# Shaping an antibody Fv against Cytoplasmic protein

The target is Cytoplasmic protein, or possibly one domain of it: MLEIFKKLIGDKKEYRMMMARVAALSEDYQFVFKKIQNYMWNFSTGNGMDMLHIQYELIDLFEAGAAEGRQVLDITGEDVASFADELVANAKTYVSKYREDLNESIMKKLRKK

The starting Fv, numbered sequentially along each chain, is: VH: QVQLQESGPGLVKPSETLSLTCTVSGFSISLIYLHWVRQAPGKGLEWLGVINSNGVRKYNTPFTSRLTISVDTSKNQFSLKLSSVTAADTAVYYCARKTSDNTFHWGQGTLVTVSS VL: EIVLTQSPDFQSVTPKEKVTITCRASQSVLSSLHWYQQKPDQSPKLLIKVANTLESGIPSRFSGSGSGTDFTLTINSLEAEDAATYYCQQGTLLSATFGQGTKLEIK

A model of the two together, with the target as the first chain:
Amino acid sequence: MLEIFKKLIGDKKEYRMMMARVAALSEDYQFVFKKIQNYMWNFSTGNGMDMLHIQYELIDLFEAGAAEGRQVLDITGEDVASFADELVANAKTYVSKYREDLNESIMKKLRKK
Amino acid sequence: QVQLQESGPGLVKPSETLSLTCTVSGFSISLIYLHWVRQAPGKGLEWLGVINSNGVRKYNTPFTSRLTISVDTSKNQFSLKLSSVTAADTAVYYCARKTSDNTFHWGQGTLVTVSS
Amino acid sequence: EIVLTQSPDFQSVTPKEKVTITCRASQSVLSSLHWYQQKPDQSPKLLIKVANTLESGIPSRFSGSGSGTDFTLTINSLEAEDAATYYCQQGTLLSATFGQGTKLEIK
């Protein structure tokens, strides 16, 4: 699972630092993080940059909650799938940009003559 | 169509607590990341902190001892309290919602003057 | 902790000239750098998002470029209504950093 993100980052040091942040969380946080990550995998589109962005945002959220002594379900709510869906929705603008770039490049060439 | 409206007293005495409310309307999703940003007269934008609808919060480091940000989801209201204010806290205070591009959708702002 | 440094702080400009404003990040922000215009007594107004995407309703004389640490806002043919202060911004869901601002005045 994380091997794909390791390839996307392309820097072993940065990947290790990202994984160290997750490993510093409690077992409950790590468990929910992995479950959310697996769930989100079903929604990957394009080159995976949207999923990488979501991973950093999820880590930020969990670190902020943990710093206040909050339990992981206090962060996600009991409907963890809805929480994850909203993170995915926040990443959809990257997909919109690729769609716009595709249309624009085609129209530039074909309408130019 | 999300609308943000700041409210609160425009004048606060030194050493007291500045208290503001941001009411969010026209909103269809349940999870909002609501930020507070201020701007002293003639100065730049200064980020204060953030809270989401689930109560996850983070403060800019200089404000951690004086700032409290809270949410009342039943009223779609976000609140800011800044304690022990001085003249340096005179500013326009904005609430702003973080968008999916990590840009801001801004409220109109409210001036708070700290004066005797 | 990411710091955004804008240049210049202030510029007095003539209408129809080309204006270039820079923003330098202390660390790479990839393309997550945005530009706002703020006129006196108004909230900031989004101009450019994600380095180079023009926000709907913004005139085509505005453009953005750059990635990583070095970003540029360009106004191709300045109009009187463009007198304002300009800010770059980066951040995540739980953070934000603004440049110190660039004030443009019309001669």

All structures, and all judgments of stronger, weaker or unchanged binding, come from computation rather than measurement.

## The heavy chain opposite target Leu61, Glu68 and Ile75

Heavy-chain V56L/R57T: predicted binding deteriorates sharply versus the reference, the best design so far, which is here the starting Fv. In the reference, Val56 of CDR-H2 rests against target Ile75, while Arg57 forms a salt bridge with target Glu68 despite the like charge of target Arg70 nearby. The mutant cannot be placed reliably on the target. Threonine cannot supply the salt bridge and leucine may crowd Ile75, so either mutation could be responsible.

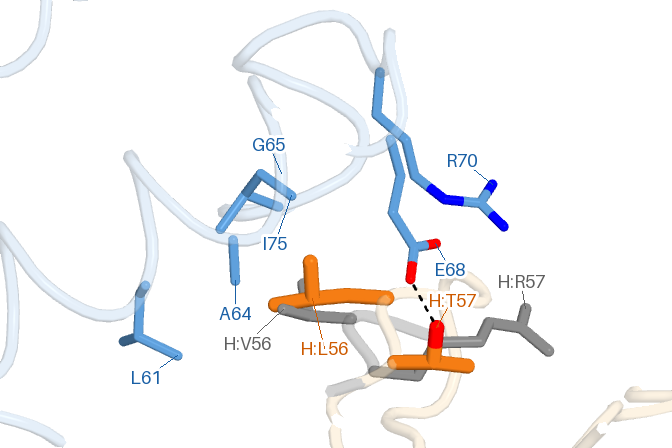
Heavy-chain V56L/R57T near target Glu68, Arg70 and Ile75, with old side chains gray, new ones orange and target residues blue. The close-ups each come from a single predicted structure, whose polar contacts are dashed; only those that persist from model to model count as bonds in the text.

The binder bearing heavy-chain Y33L is predicted to hold the target far less well than the reference. Tyr33 of CDR-H1 lies against target Leu61, and no dependable complex emerges with leucine in its place. Since leucine is also hydrophobic, the site probably needs the reach or flat face of the ring.

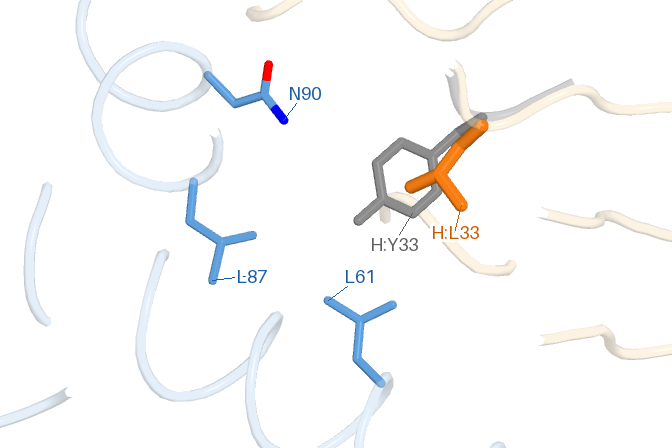
Heavy-chain Y33L, laid onto the reference pose, near target Leu61, Leu87 and Asn90.

For heavy-chain N54S, the prediction is much weaker binding. Asn54 of CDR-H2 hydrogen-bonds through its backbone to target Arg70 and through its side chain to the backbone of target Ile75. The mutant's contacts are uncertain, but serine, although polar, may be too short to stand in for the amide.

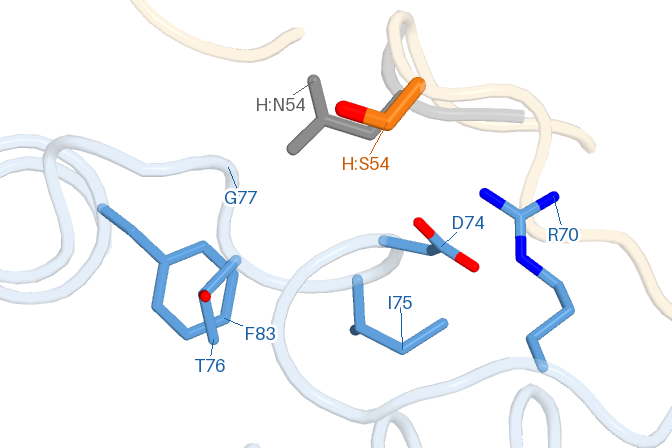
Heavy-chain N54S, laid onto the reference pose, near target Arg70, Asp74 and Ile75.

Under heavy-chain Y33F/light-chain L94I, predicted affinity goes down. Heavy-chain Tyr33 and light-chain Leu94, in CDR-L3, both meet target Leu61, and Leu94 also touches target Asp60. The mutant has no well-defined binding mode. Removing a hydroxyl and moving a branch point are modest changes, which suggests a close fit here, although their effects cannot be separated. The starting Fv remains the reference.

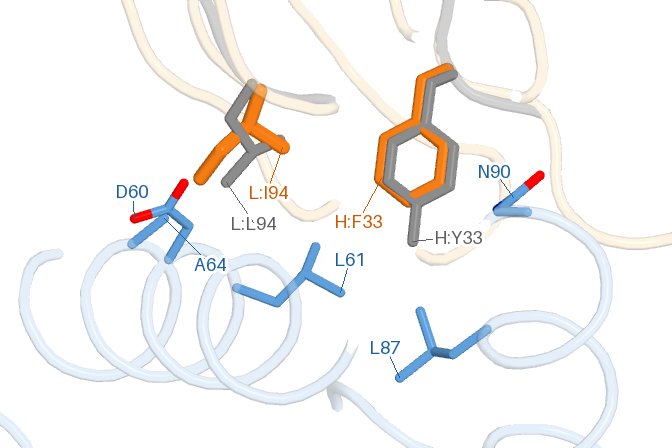
Heavy-chain Y33F/light-chain L94I near target Asp60, Leu61 and Leu87.

## Around target Glu86, Asn90 and Met49

If you make heavy-chain I29Y/S100Y, predicted binding goes up. Position 29 has no steady target contact before or after. In CDR-H3, Ser100 touches only target Asn90, whereas Tyr100 spreads across target Glu86, Ala89 and Asn90 and adds a backbone hydrogen bond to Asn90. Nearby, heavy-chain Asn102 gains a hydrogen bond to target Tyr94, and heavy-chain Asp101 loses its bond to target Thr93. The broader packing is a plausible cause, but Tyr29 could help indirectly. Both mutations pass into the new reference.

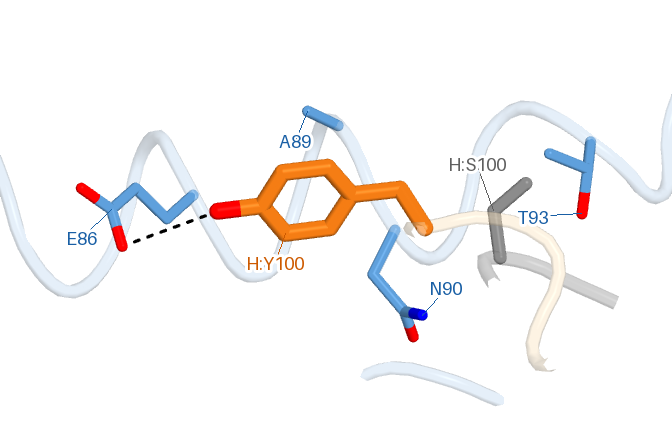
Heavy-chain S100Y near target Glu86, Ala89, Asn90 and Thr93.

Light-chain L30G: modelled binding falls far below that of the reference. Leu30 of CDR-L1 only grazes target Met49, yet the glycine mutant finds no convincing position on the target. So faint a contact does not explain the loss. Glycine may make the loop too flexible.

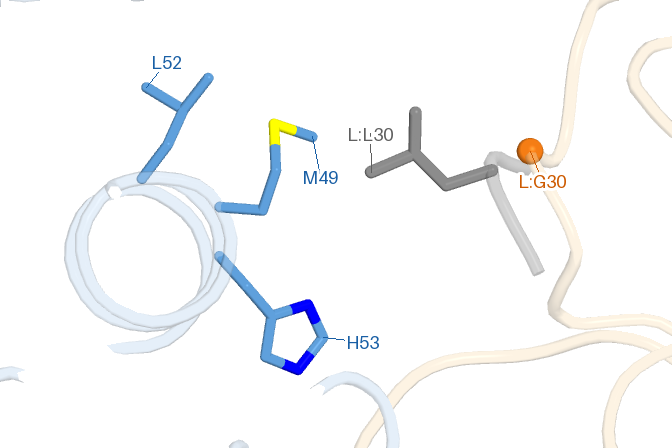
Light-chain L30G near target Met49, Leu52 and His53.

The binder bearing heavy-chain L31Y/light-chain L93H is expected to bind less well than the reference. Heavy-chain Leu31 of CDR-H1 sits against target Phe83 and Glu86. Light-chain Leu93 of CDR-L3 lies against target Glu57 and hydrogen-bonds to it through the backbone. The mutant's placement is unresolved. A rigid ring may fit poorly where either leucine sits, but the pair does not reveal which.

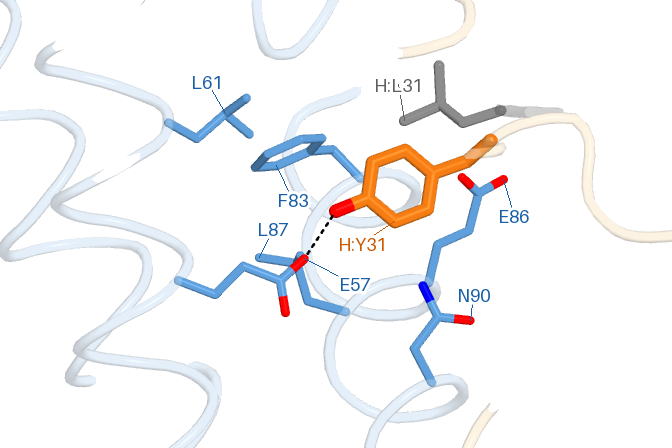
Heavy-chain L31Y with target Phe83, Glu86, Leu87 and Asn90.

For heavy-chain S30V/Y100F, the computed result is much poorer binding. In the reference, Ser30 of CDR-H1 hydrogen-bonds to target Glu86, and Tyr100 covers target Glu86, Ala89 and Asn90. Each mutation removes a hydroxyl, and no trustworthy complex results. Valine's inability to make the serine's bond offers a simple explanation, although phenylalanine may contribute.

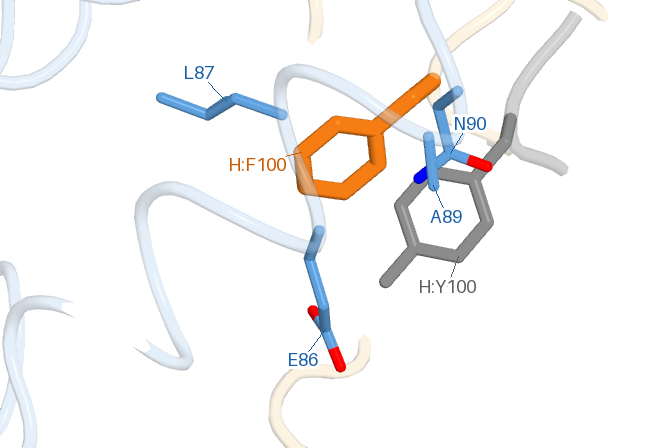
Heavy-chain Y100F near target Glu86, Ala89 and Asn90.

## The light-chain loops

Under light-chain L30F, predicted affinity holds about steady. Phenylalanine settles against target Met49, which leucine only brushes, while heavy-chain Leu31 loses its packing with target Glu86. Taken with the glycine mutant, this suggests that position 30 benefits from a substantial hydrophobic side chain without demanding an exact shape. The reference keeps Leu30.

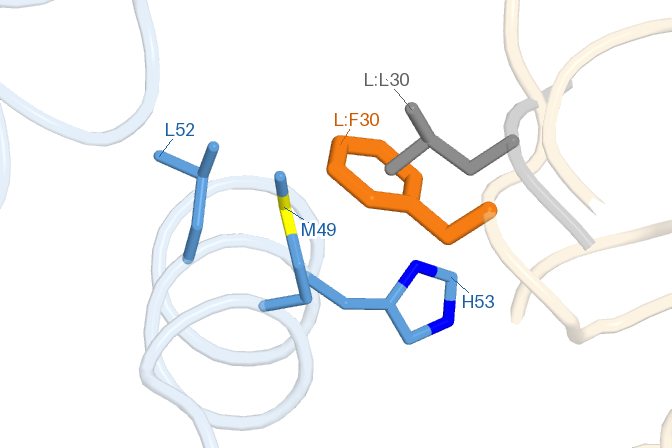
Light-chain L30F near target Met49, Leu52 and His53.

If you make light-chain T92S, computed binding stays roughly where it is. Thr92 of CDR-L3 rests against target Glu57, while serine makes only glancing contact with target Glu57 and Asp60. The threonine methyl group therefore seems to add little. Thr92 is retained.

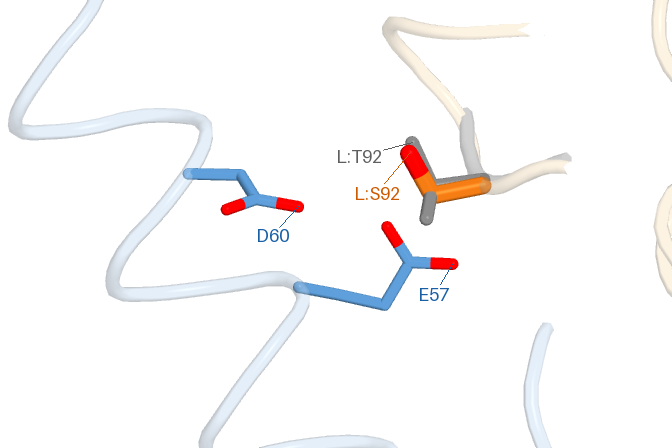
Light-chain T92S near target Glu57 and Asp60.

Light-chain L94W: predicted binding deteriorates greatly versus the reference. Leu94 fits against the target helix at Asp60 and Leu61, whereas the tryptophan mutant has no reliable bound arrangement. The indole is probably too large for this space.

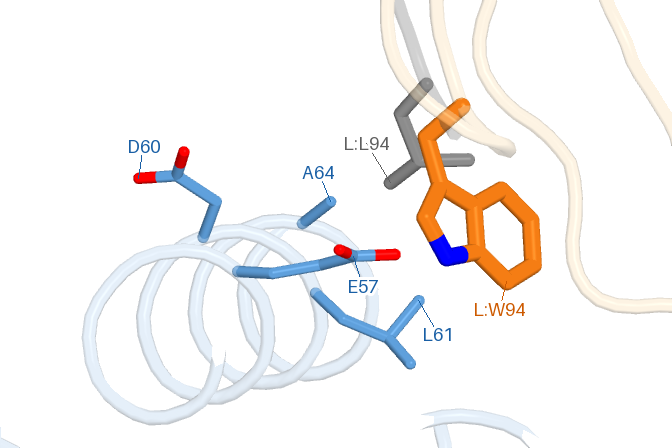
Light-chain L94W near target Glu57, Asp60, Leu61 and Ala64.

The binder bearing light-chain V50H is predicted to hold the target far more weakly than the reference. Val50 of CDR-L2 contacts target Tyr94, a natural partner for a small nonpolar group. Where histidine would sit is unclear, but its greater size and polarity could both disturb that packing.

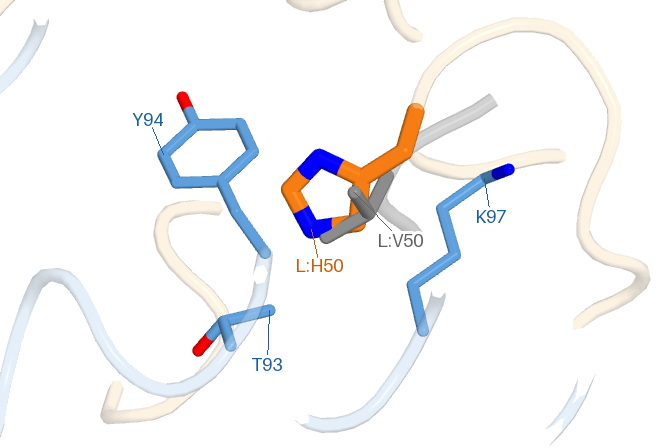
Light-chain V50H near target Thr93, Tyr94 and Lys97.

For light-chain T92H, the prediction is a large loss of binding. Thr92 lies against target Glu57, and the histidine mutant yields no credible complex for comparison. Because serine is tolerated, crowding by the ring is a likelier cause than the loss of threonine's contact. None of these light-chain mutations is carried forward.

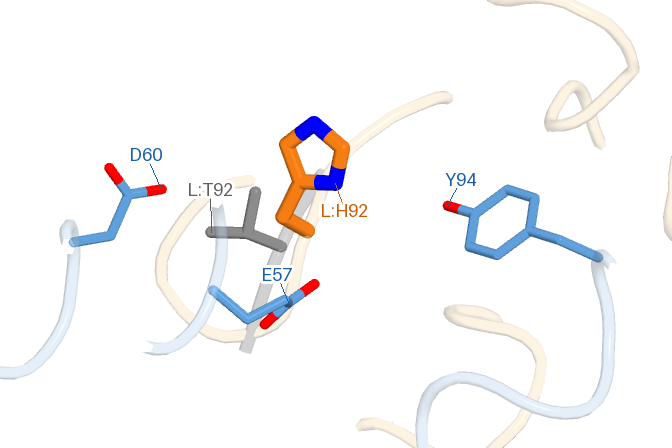
Light-chain T92H near target Glu57, Asp60 and Tyr94.

## The target helices at Glu86 and Asp60

Under heavy-chain L31R/Y100S, predicted affinity goes up. Arg31 preserves leucine's packing against target Phe83 and Glu86. It also forms a salt bridge and a backbone hydrogen bond with Glu86, and hydrogen-bonds to the backbone of target Thr76. Position 100, a serine again, only skims target Ala89 and Asn90, and heavy-chain Asn54 loses its bond to the backbone of target Ile75.

Arginine appears well suited to this patch, offering a nonpolar stem for packing and a positive tip for the carboxylate. That may outweigh the lost contacts, although neither mutation is tested alone. This mutant becomes the reference, with heavy-chain Tyr29 still in place.

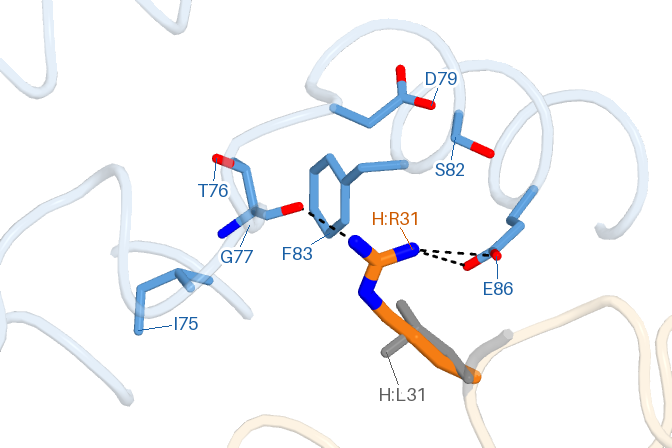
Heavy-chain L31R near target Thr76, Phe83 and Glu86.

If you make light-chain S32R/L94Y, expected binding drops steeply. Ser32 of CDR-L1 lightly touches target Tyr94, while light-chain Leu94 meets target Asp60 and Leu61. Both replacements are larger, and the mutant's orientation is uncertain. A poor fit for tyrosine would agree with the tryptophan result at light-chain position 94, but the arginine may also interfere. Neither is kept.

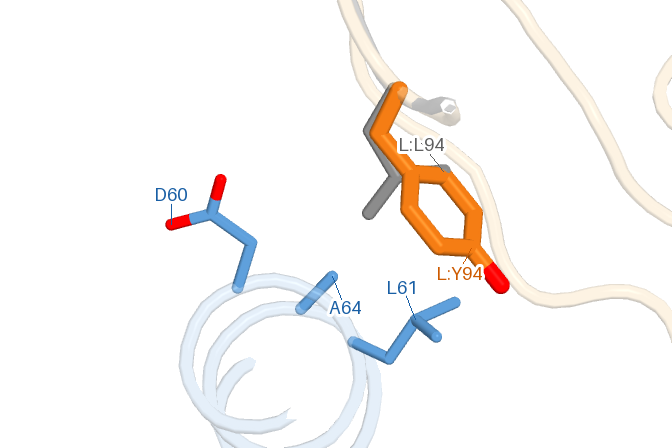
Light-chain L94Y, laid onto the reference pose, near target Asp60, Leu61 and Ala64.

## CDR-H3 and the target from Asn90 to Thr93

Heavy-chain D101R: predicted binding improves over the reference. Asp101 hydrogen-bonds to target Thr93. Arg101 instead lies along target Lys92 and Thr93 and donates a hydrogen bond to the Lys92 backbone, while its own backbone bonds with target Asn90, including the main chain of that residue. Arginine beside lysine might look unfavorable, but the long side chain apparently gains enough from packing and backbone bonding to offset any repulsion. The mutation is made alone, so the gain belongs to it, and it joins the reference.

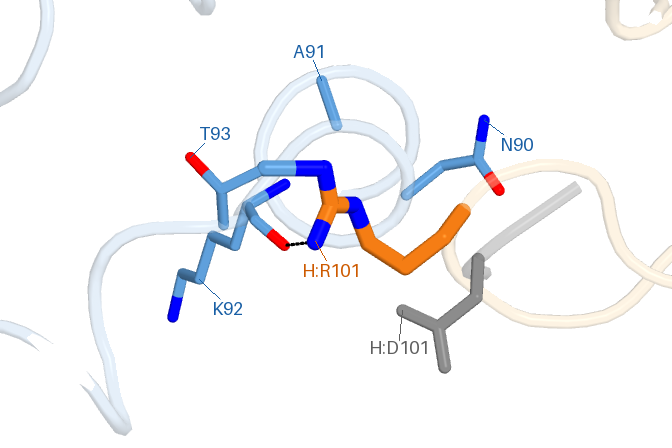
Heavy-chain D101R near target Asn90, Ala91, Lys92 and Thr93.

The binder bearing heavy-chain R101D/light-chain L94V is modelled as binding far worse than the reference. Asp101 touches and hydrogen-bonds to target Thr93 but lacks arginine's links to target Asn90 and Lys92. Val94 still meets target Asp60 and Leu61.

Elsewhere in the heavy chain, Ser30 loses its packing with target Glu86, and Asn102 its bond to target Asn90. New contacts from heavy-chain Val56, Arg57 and Ser100 to target Ala64, Glu68 and Asn90, respectively, evidently do not compensate. Undoing D101R probably explains part of the fall. Its size suggests that the shorter valine also costs something, though its unchanged partners do not show why. The reference stands.

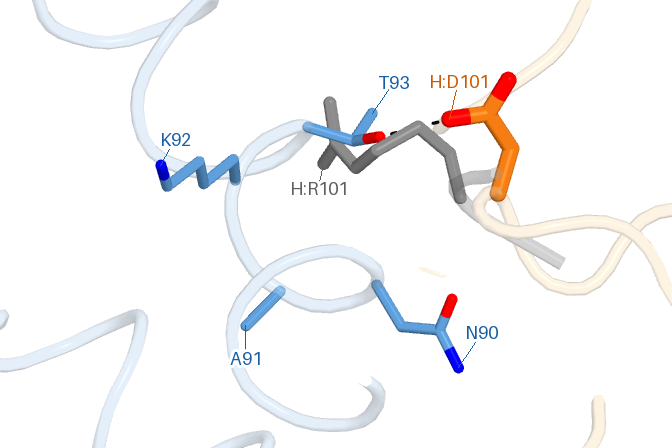
Heavy-chain R101D near target Asn90, Ala91, Lys92 and Thr93.

## The whole interface

The best design overall carries heavy-chain I29Y/L31R/D101R with an unchanged light chain. It is predicted to bind far better than the starting Fv, and its interface is modelled with confidence.

Its sequence is: VH: QVQLQESGPGLVKPSETLSLTCTVSGFSYSRIYLHWVRQAPGKGLEWLGVINSNGVRKYNTPFTSRLTISVDTSKNQFSLKLSSVTAADTAVYYCARKTSRNTFHWGQGTLVTVSS VL: EIVLTQSPDFQSVTPKEKVTITCRASQSVLSSLHWYQQKPDQSPKLLIKVANTLESGIPSRFSGSGSGTDFTLTINSLEAEDAATYYCQQGTLLSATFGQGTKLEIK

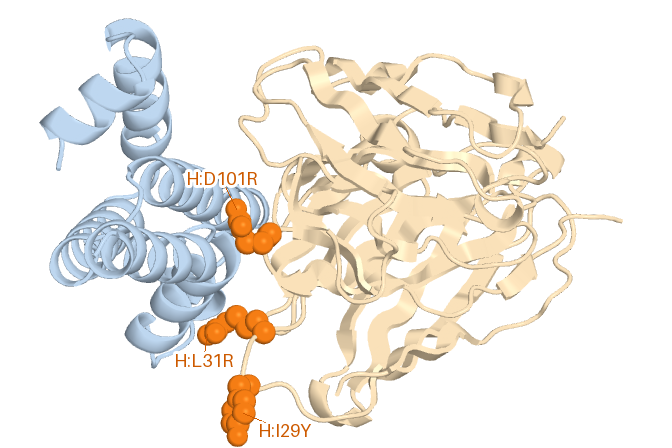
The final complex, with the target pale blue, the binder pale orange and the side chains that differ from the start as orange spheres.

The predictions favor arginine at heavy-chain positions 31 and 101, where a long side chain can both pack and hydrogen-bond to the target backbone. Arg31 serves target Thr76, Phe83 and Glu86, and Arg101 serves target Asn90, Lys92 and Thr93. The evidence is most direct for Arg101, while the role of heavy-chain Tyr29 remains unknown. The predictions also favor keeping heavy-chain Tyr33 against target Leu61, Asn54 beside target Arg70, and the Val56 and Arg57 pair against target Ile75 and Glu68. Heavy-chain Ser30 adjoins target Glu86, and heavy-chain Asn102, never varied, bonds to target His53, Glu57 and Asn90.

In the light chain, the predictions favor side chains of well-matched size: leucine at 94 against target Asp60 and Leu61, leucine at 93 and threonine or serine at 92 beside target Glu57, valine at 50, and leucine or phenylalanine at 30 near target Met49. They argue against bulky rings at light-chain positions 50, 92 and 94, glycine at light-chain position 30, and shorter replacements for heavy-chain Tyr33 and Asn54.